Editing a helical minibinder against an Hpt domain

The starting design is an 82-residue minibinder that lays two helices against the helices of its target, an Hpt domain-containing protein from Roseobacteraceae. All structures and binding outcomes here are computed predictions, not laboratory measurements.

Target sequence: MIDWSHVRQLCLEVGAEDFDEVVELFFDEVADTISRIETLTDLSNLAEDMHFLKGSALSLGFSQMSQLCHEGEKAAEKGESDSVDIDAIIESYTLSKQEFLENYRLKLAA

Starting design: DALIDELIELVKERLREAFRAMFYYRSPISDAENDDDDDEELEELREIYREYLEEYYYYQKIFRALRRLRRRLRRRRAGDSQ

Computed backbone of the complex, before any changes:
């Protein structure tokens, strides 16, 4: 479910000793975007939000979320923002975040 | 004490801005790597990503220093309370 090789790459880039705090800041920033798209009535910025969430998902190895956000970005760019399955993206984020937070310290200890 | 907490929050906001920029550019870098179209465009995108990564390093150093200072000040107050 999570591509831990991408997580290890991010950890090396930002510094393993700081990674716990980076994770906190990472999810703070992503959570703001997730909360906004949950209640969004103006879809004009949806492509930008999908672009950001795709990059975030790629960085944390959230492969399913990354694919959903990629599809959402493409749909929004075609003017089909109403077809974007925001609920599926939020569910994928929620499940992936839980798996990540439960396991990342163990997975990176090697 | 209230001042150092405020400074820590300001630096955290700068770290968040650096992360947001890094995440923003991760997507077009991935796309450019798959397209194999223009090595110059990919190099330019990677340079932008590196600039934000260096901004992260700059503010992370300040963040660590401020948190160290806050810990020292809190220990002094705890020692004074004994």
């Amino acid at each position: 479910m999570i591509d831990w090789s991408h997580v290890r790459q991010l950890c090396l880039e930002v510094g393993a000793e700081d990674f716990d705090e980076v994770v906190e800041l990472f999810f703070d920033e992503v959570a703001d975007t997730i909360s906004r798209i949950e209640t969004l009535t103006d879809l004009s910025n949806l492509a930008e939000d999908m672009h950001f969430l795709k990059g975030s998902a790629l960085s944390l190895g959230f492969s399913q979320m990354s694919q959903l956000c990629h599809e959402g970005e493409k749909a929004a760019e075609k003017g089909e923002s109403d077809s974007v399955d925001i609920d599926a993206i939020i569910e994928s984020y929620t499940l992936s975040k839980q798996e990540f937070l439960e396991n990342y310290r163990l997975k990176l200890a090697a | 004490d209230a001042l150092i907490d405020e400074l820590i929050e300001l630096v955290k906001e700068r770290l968040r801005e650096a992360f947001r920029a890094m995440f923003y550019y991760r997507s077009p870098i991935s796309d450019a790597e798959n397209d194999d179209d223009d090595d110059e465009e990919l190099e330019e995108l990677r340079e932008i990503y590196r600039e934000y990564l260096e901004e992260y390093y700059y503010y992370q150093k300040i963040f660590r220093a401020l948190r160290r200072l806050r810990r020292r000040l809190r220990r002094r107050r705890a020692g004074d309370s004994q």

On the binder's first helix, L15, F19 and F23 cover a largely hydrophobic patch formed by target V22, L25, F26 and F52, while R16 and R20 pair with nearby acidic residues. The second helix offers tyrosines to target E13 and V14, and arginines to target D18 and E21. Each candidate is compared with the parent, the best design so far. Edits always name binder residues.

The first candidate is F23H+R26K. Binder F23 rests against target F26, F52 and S56, and R26 against target G55. Predicted affinity falls sharply, and no reliable pose emerges. A polar histidine may suit the aromatic patch poorly, but either edit could be responsible.

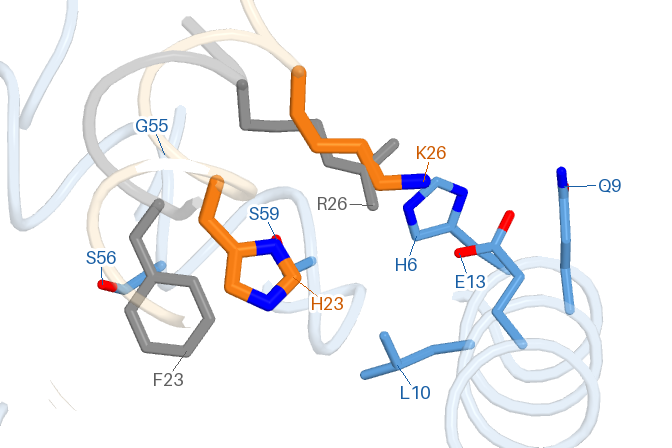
F23H+R26K near target G55, S56 and S59, with old side chains in gray, new ones in orange and target residues in blue. Each close-up shows one of several predicted models, with close polar atoms joined by dashes; the text goes by what most predictions agree on, which may be fewer bonds.

In R26K+D31E+R67E, the residue beside target G55 changes along with D31 and R67, which form salt bridges with target K54 and E21, respectively. The candidate is predicted to bind worse, and its placement is uncertain. Glutamate facing target E21 could be repelled, though that edit is not isolated.

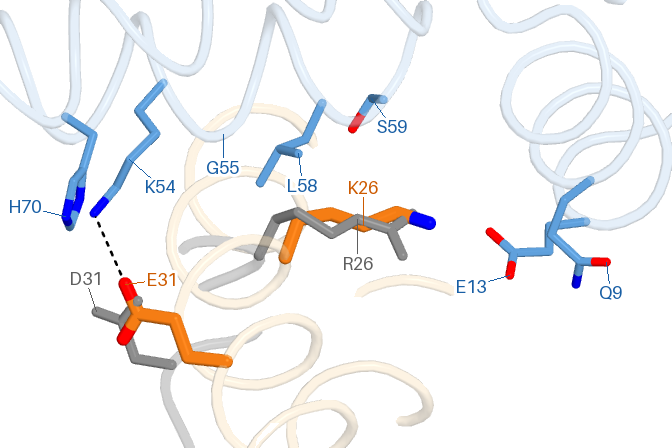
R26K and D31E near target K54, G55 and L58.

R26L alone replaces the arginine lying against target G55. The modelled interaction gets weaker, again without a dependable pose. Leucine seems a poor substitute in this parent, but the contacts do not show why.

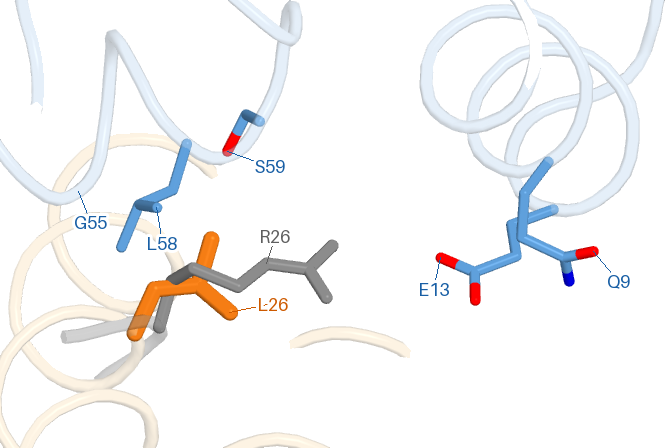
R26L near target G55, L58 and S59.

P28D+A65P changes a proline that grazes target H51 and a second-helix alanine with no lasting target contact. Predicted affinity rises sharply, and this becomes the parent. Binder D28 hydrogen-bonds to target H51, while P65 stays off the interface. Binder R16 shifts its salt bridging from target D28 to E29 and D32, and binder S27 loses target K54. The new hydrogen bond plausibly helps, but moving prolines can also reshape helices, so neither edit gets sole credit.

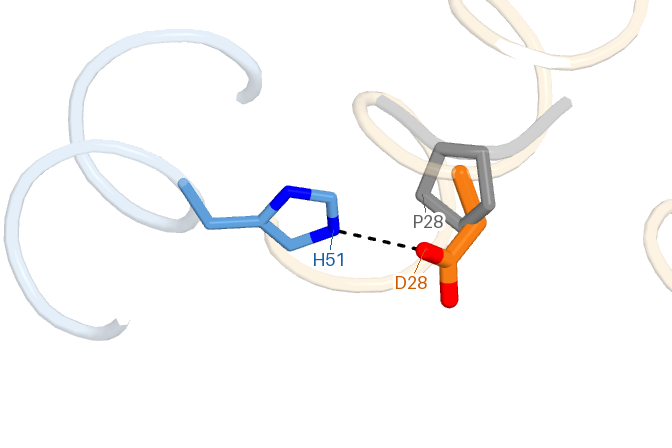
P28D beside target H51.

Next comes L15Y+S30G+R64Y. Binder L15 touches target L25, S30 brushes target L58, and R64 pairs with target D18. It is predicted to bind far worse. Y15 and G30 keep similar contacts, but Y64 trades the salt bridge for a hydrogen bond to target E21. Lost charge pairing and glycine's weak helix preference may both contribute.

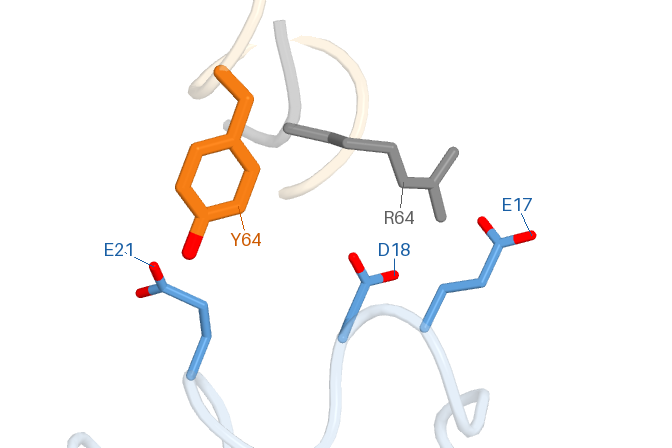
R64Y near target E17, D18 and E21.

Y24F+F63Y removes one hydroxyl and adds another. Binder Y24 lies against target H51 and F52, with a backbone hydrogen bond to H51, and F63 skims target E21. Predicted affinity is about unchanged, so the parent stays. F24 keeps those contacts, suggesting the hydroxyl is dispensable, and Y63 settles against target E21.

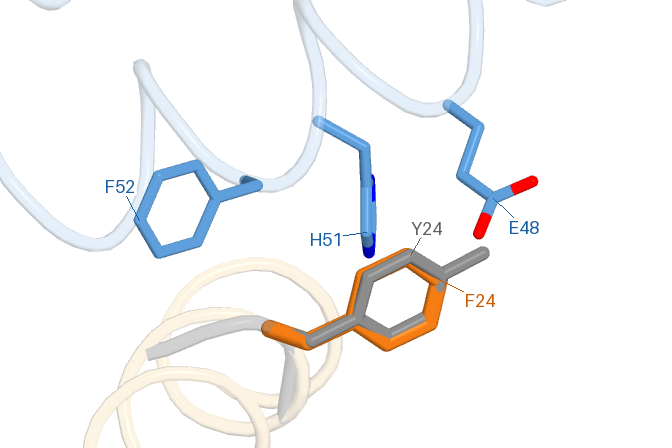
Y24F near target E48, H51 and F52.

In Y49W+R67Y+R68Y, binder Y49 starts out hydrogen-bonded to target E13, R67 touches target E21, and R68 has no steady partner. The modelled interaction gets much weaker. None of the new rings holds a target contact, and binder Y56 and Y57 lose their hydrogen bonds to the target backbone. The second helix appears to have lost much of its anchoring.

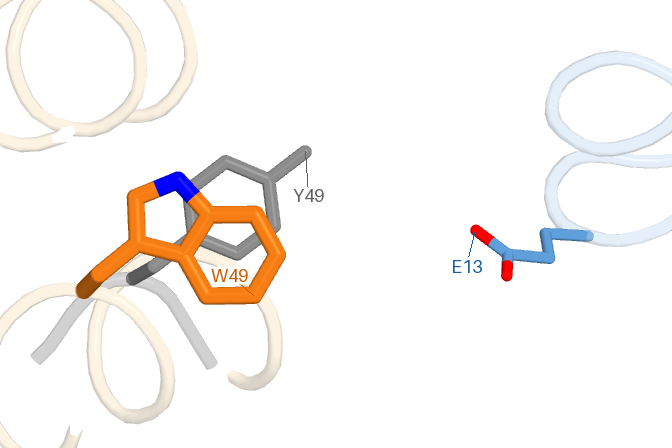
Y49W beside target E13.

R16K+R67M replaces two arginines. Binder R16 touches target L25 and D28 and bridges to E29 and D32, while R67 touches target E21. The candidate scores level with the parent and is set aside. K16 pairs with target D28 instead, and M67 makes no steady contact. This acidic stretch seems to accept either positive side chain at position 16.

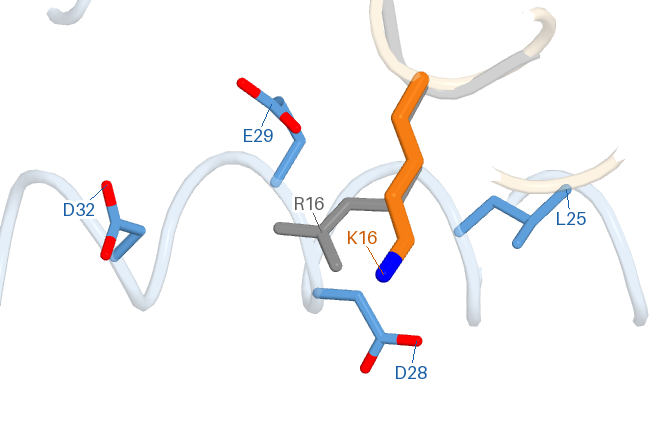
R16K near target L25, D28, E29 and D32.

Q60M alters a second-helix glutamine that touches and hydrogen-bonds to target D18. It is predicted to improve binding and is carried into the new parent. Methionine keeps the contact without the hydrogen bond, and across the interface binder S27 gains a hydrogen bond to target H51. A flexible nonpolar chain may fit here at a lower cost of shedding water, though the contacts alone do not explain the gain.

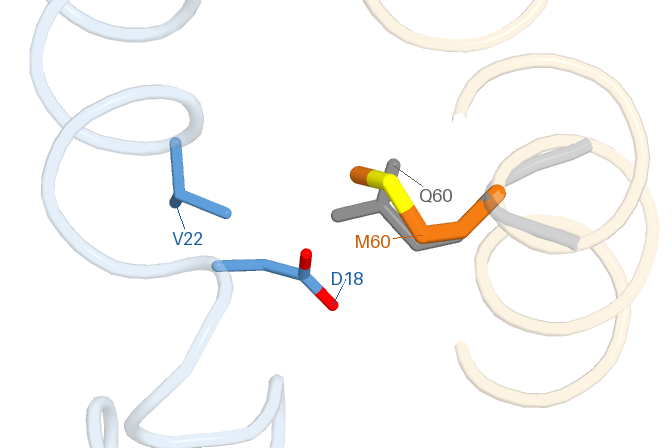
Q60M near target D18 and V22.

R20Q+S27E+F63V spans both helices. Binder R20 lies on target F52, bridges to E29 and D49, and hydrogen-bonds to T33. Binder S27 hydrogen-bonds to target H51, and F63 touches target E21. Predicted affinity falls steeply, leaving no trustworthy pose. Removing a positive charge and adding a negative one probably suits this acidic target badly, but the effects cannot be separated.

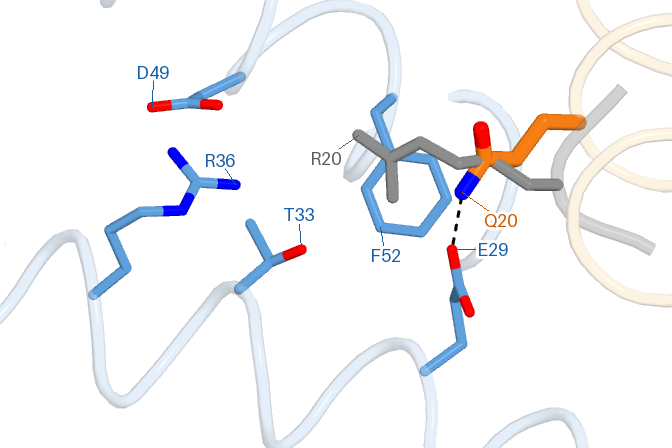
R20Q near target E29, T33, R36, D49 and F52.

R67L replaces an arginine that forms a salt bridge with target E21. The modelled interaction holds roughly steady, and the parent is kept. Leucine hardly reaches target E21, so that salt bridge appears to contribute little.

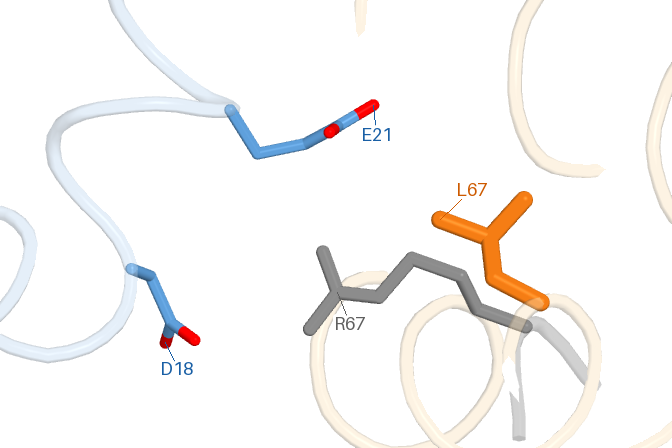
R67L near target D18 and E21.

D31F+M60R+R67D changes the binder residues that pair with target K54, touch target D18 and pair with target E21, respectively. The candidate scores far below the parent. F31 meets target H70, R60 bridges to target D18 and E21, and D67 has no stable contact. Binder K12, R16 and R20 each lose a contact. The new salt bridges apparently cannot offset the other changes, which include an acid placed on the helix facing acidic residues.

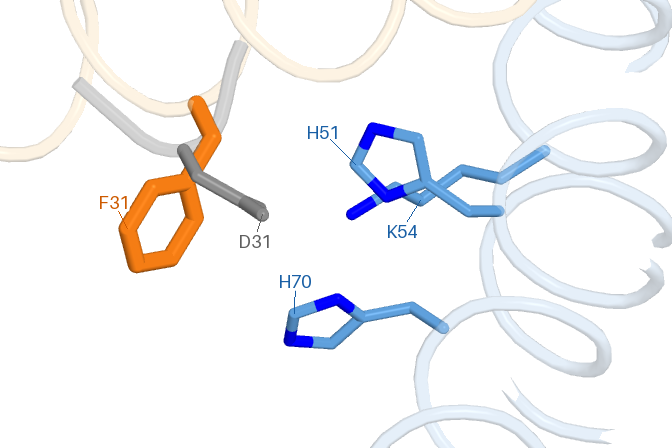
D31F near target H51, K54 and H70.

In L7Q+F19L+F23L, binder L7 has no steady target contact, F19 covers target V22 and L25, and F23 meets target F26, F52, S56 and S59. Predicted affinity rises, making this the parent. The leucines keep those partners except target S59, and Q7 remains off the interface. Smaller hydrophobic side chains may seat the helix more comfortably, although Q7 could also help indirectly.

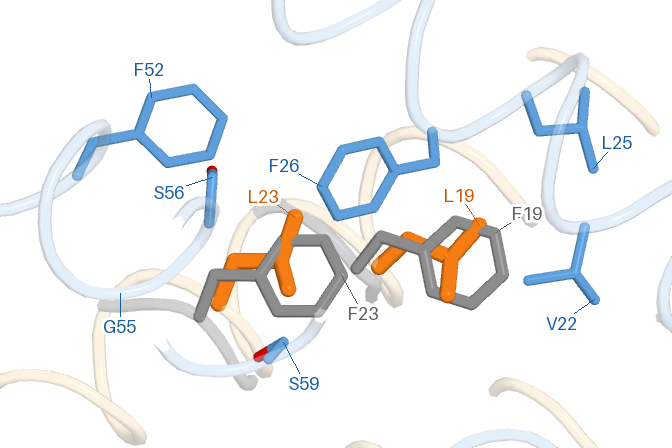
F19L and F23L near target V22, L25, F26, F52 and S56.

R26V+S27A changes the arginine against target G55 and the serine hydrogen-bonded to target H51. It is predicted to bind about as well as the parent, which stays. V26 touches target G55 and L58, and A27 touches target H51 and K54. Nonpolar contact may replace the lost hydrogen bonds. Despite the earlier results, arginine at position 26 is not essential in this setting.

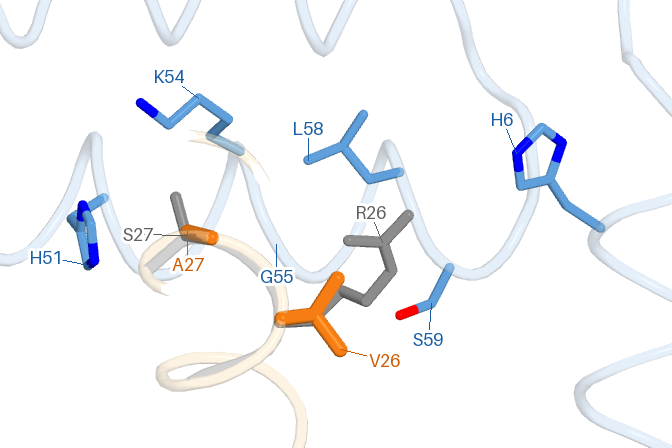
R26V+S27A near target H51, K54, G55 and L58.

R14K edits a first-helix residue with no persistent target contact. Predicted affinity stays about the same, and the edit is not kept. Lysine likewise stays clear of the target and preserves the charge, which probably explains the result.

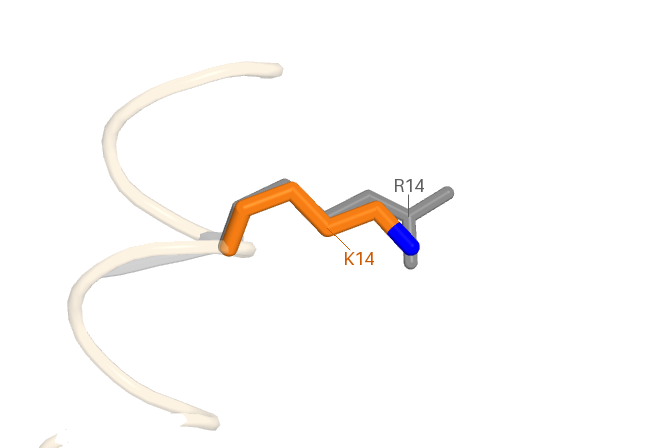
R14K, with no target residue near enough to be drawn.

In L23I+Y24Q+Y56F, binder L23 sits against target F26, F52 and S56, and Y24 against target H51 and F52. Binder Y56 touches target V14 and V22 and hydrogen-bonds to the V14 backbone. The combination is predicted to impair binding. I23 keeps its partners and adds target G55, but Q24 makes only glancing contact and F56 lacks the hydrogen bond. Losing the ring at 24 or the hydroxyl at 56 is a likely cause.

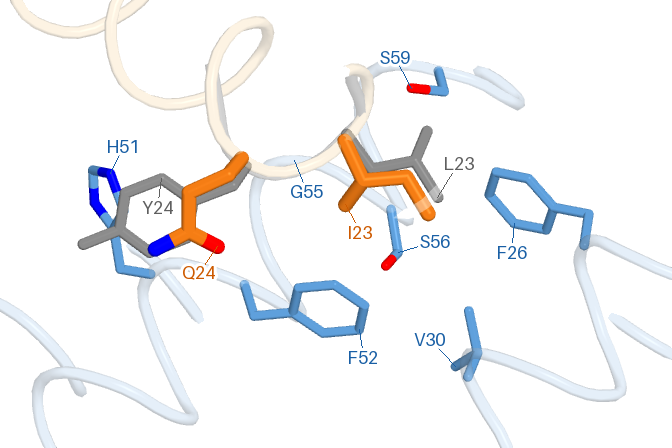
L23I and Y24Q near target F26, H51, F52, G55 and S56.

The best design overall carries L7Q+F19L+F23L+P28D+Q60M+A65P. It has a confidently modelled interface and is predicted to bind far better than the start.

Final design: DALIDEQIELVKERLREALRAMLYYRSDISDAENDDDDDEELEELREIYREYLEEYYYYMKIFRPLRRLRRRLRRRRAGDSQ

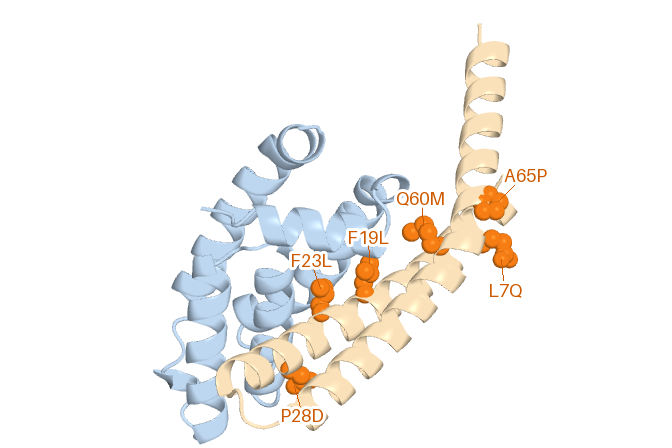
The final complex, with the target pale blue, the binder pale orange and side chains that differ from the start as orange spheres.

The predictions favor a hydrophobic center, with leucines at binder positions 15, 19 and 23 over target V22, L25, F26 and F52. Beside it, they favor an aromatic ring at binder position 24 and aspartate at 28, both against target H51. The acidic rim appears to suit positive side chains at binder positions 16, 20 and 64, while the binder's D31 pairs with target K54. On the second helix, the favored design keeps tyrosines at 49, 56 and 57 to hydrogen-bond with target E13 and V14, and uses methionine at 60, the one gain traced to a single edit. Binder positions 14 and 67 tolerate some change.

The predictions argue against leucine at binder position 26, at least in the starting design. With less certainty, because the edits came in groups, they also disfavor polar replacements at 23 and 24, removing the charge at 20 or 64, giving up the hydroxyls at 49 or 56, and placing acids opposite target E21.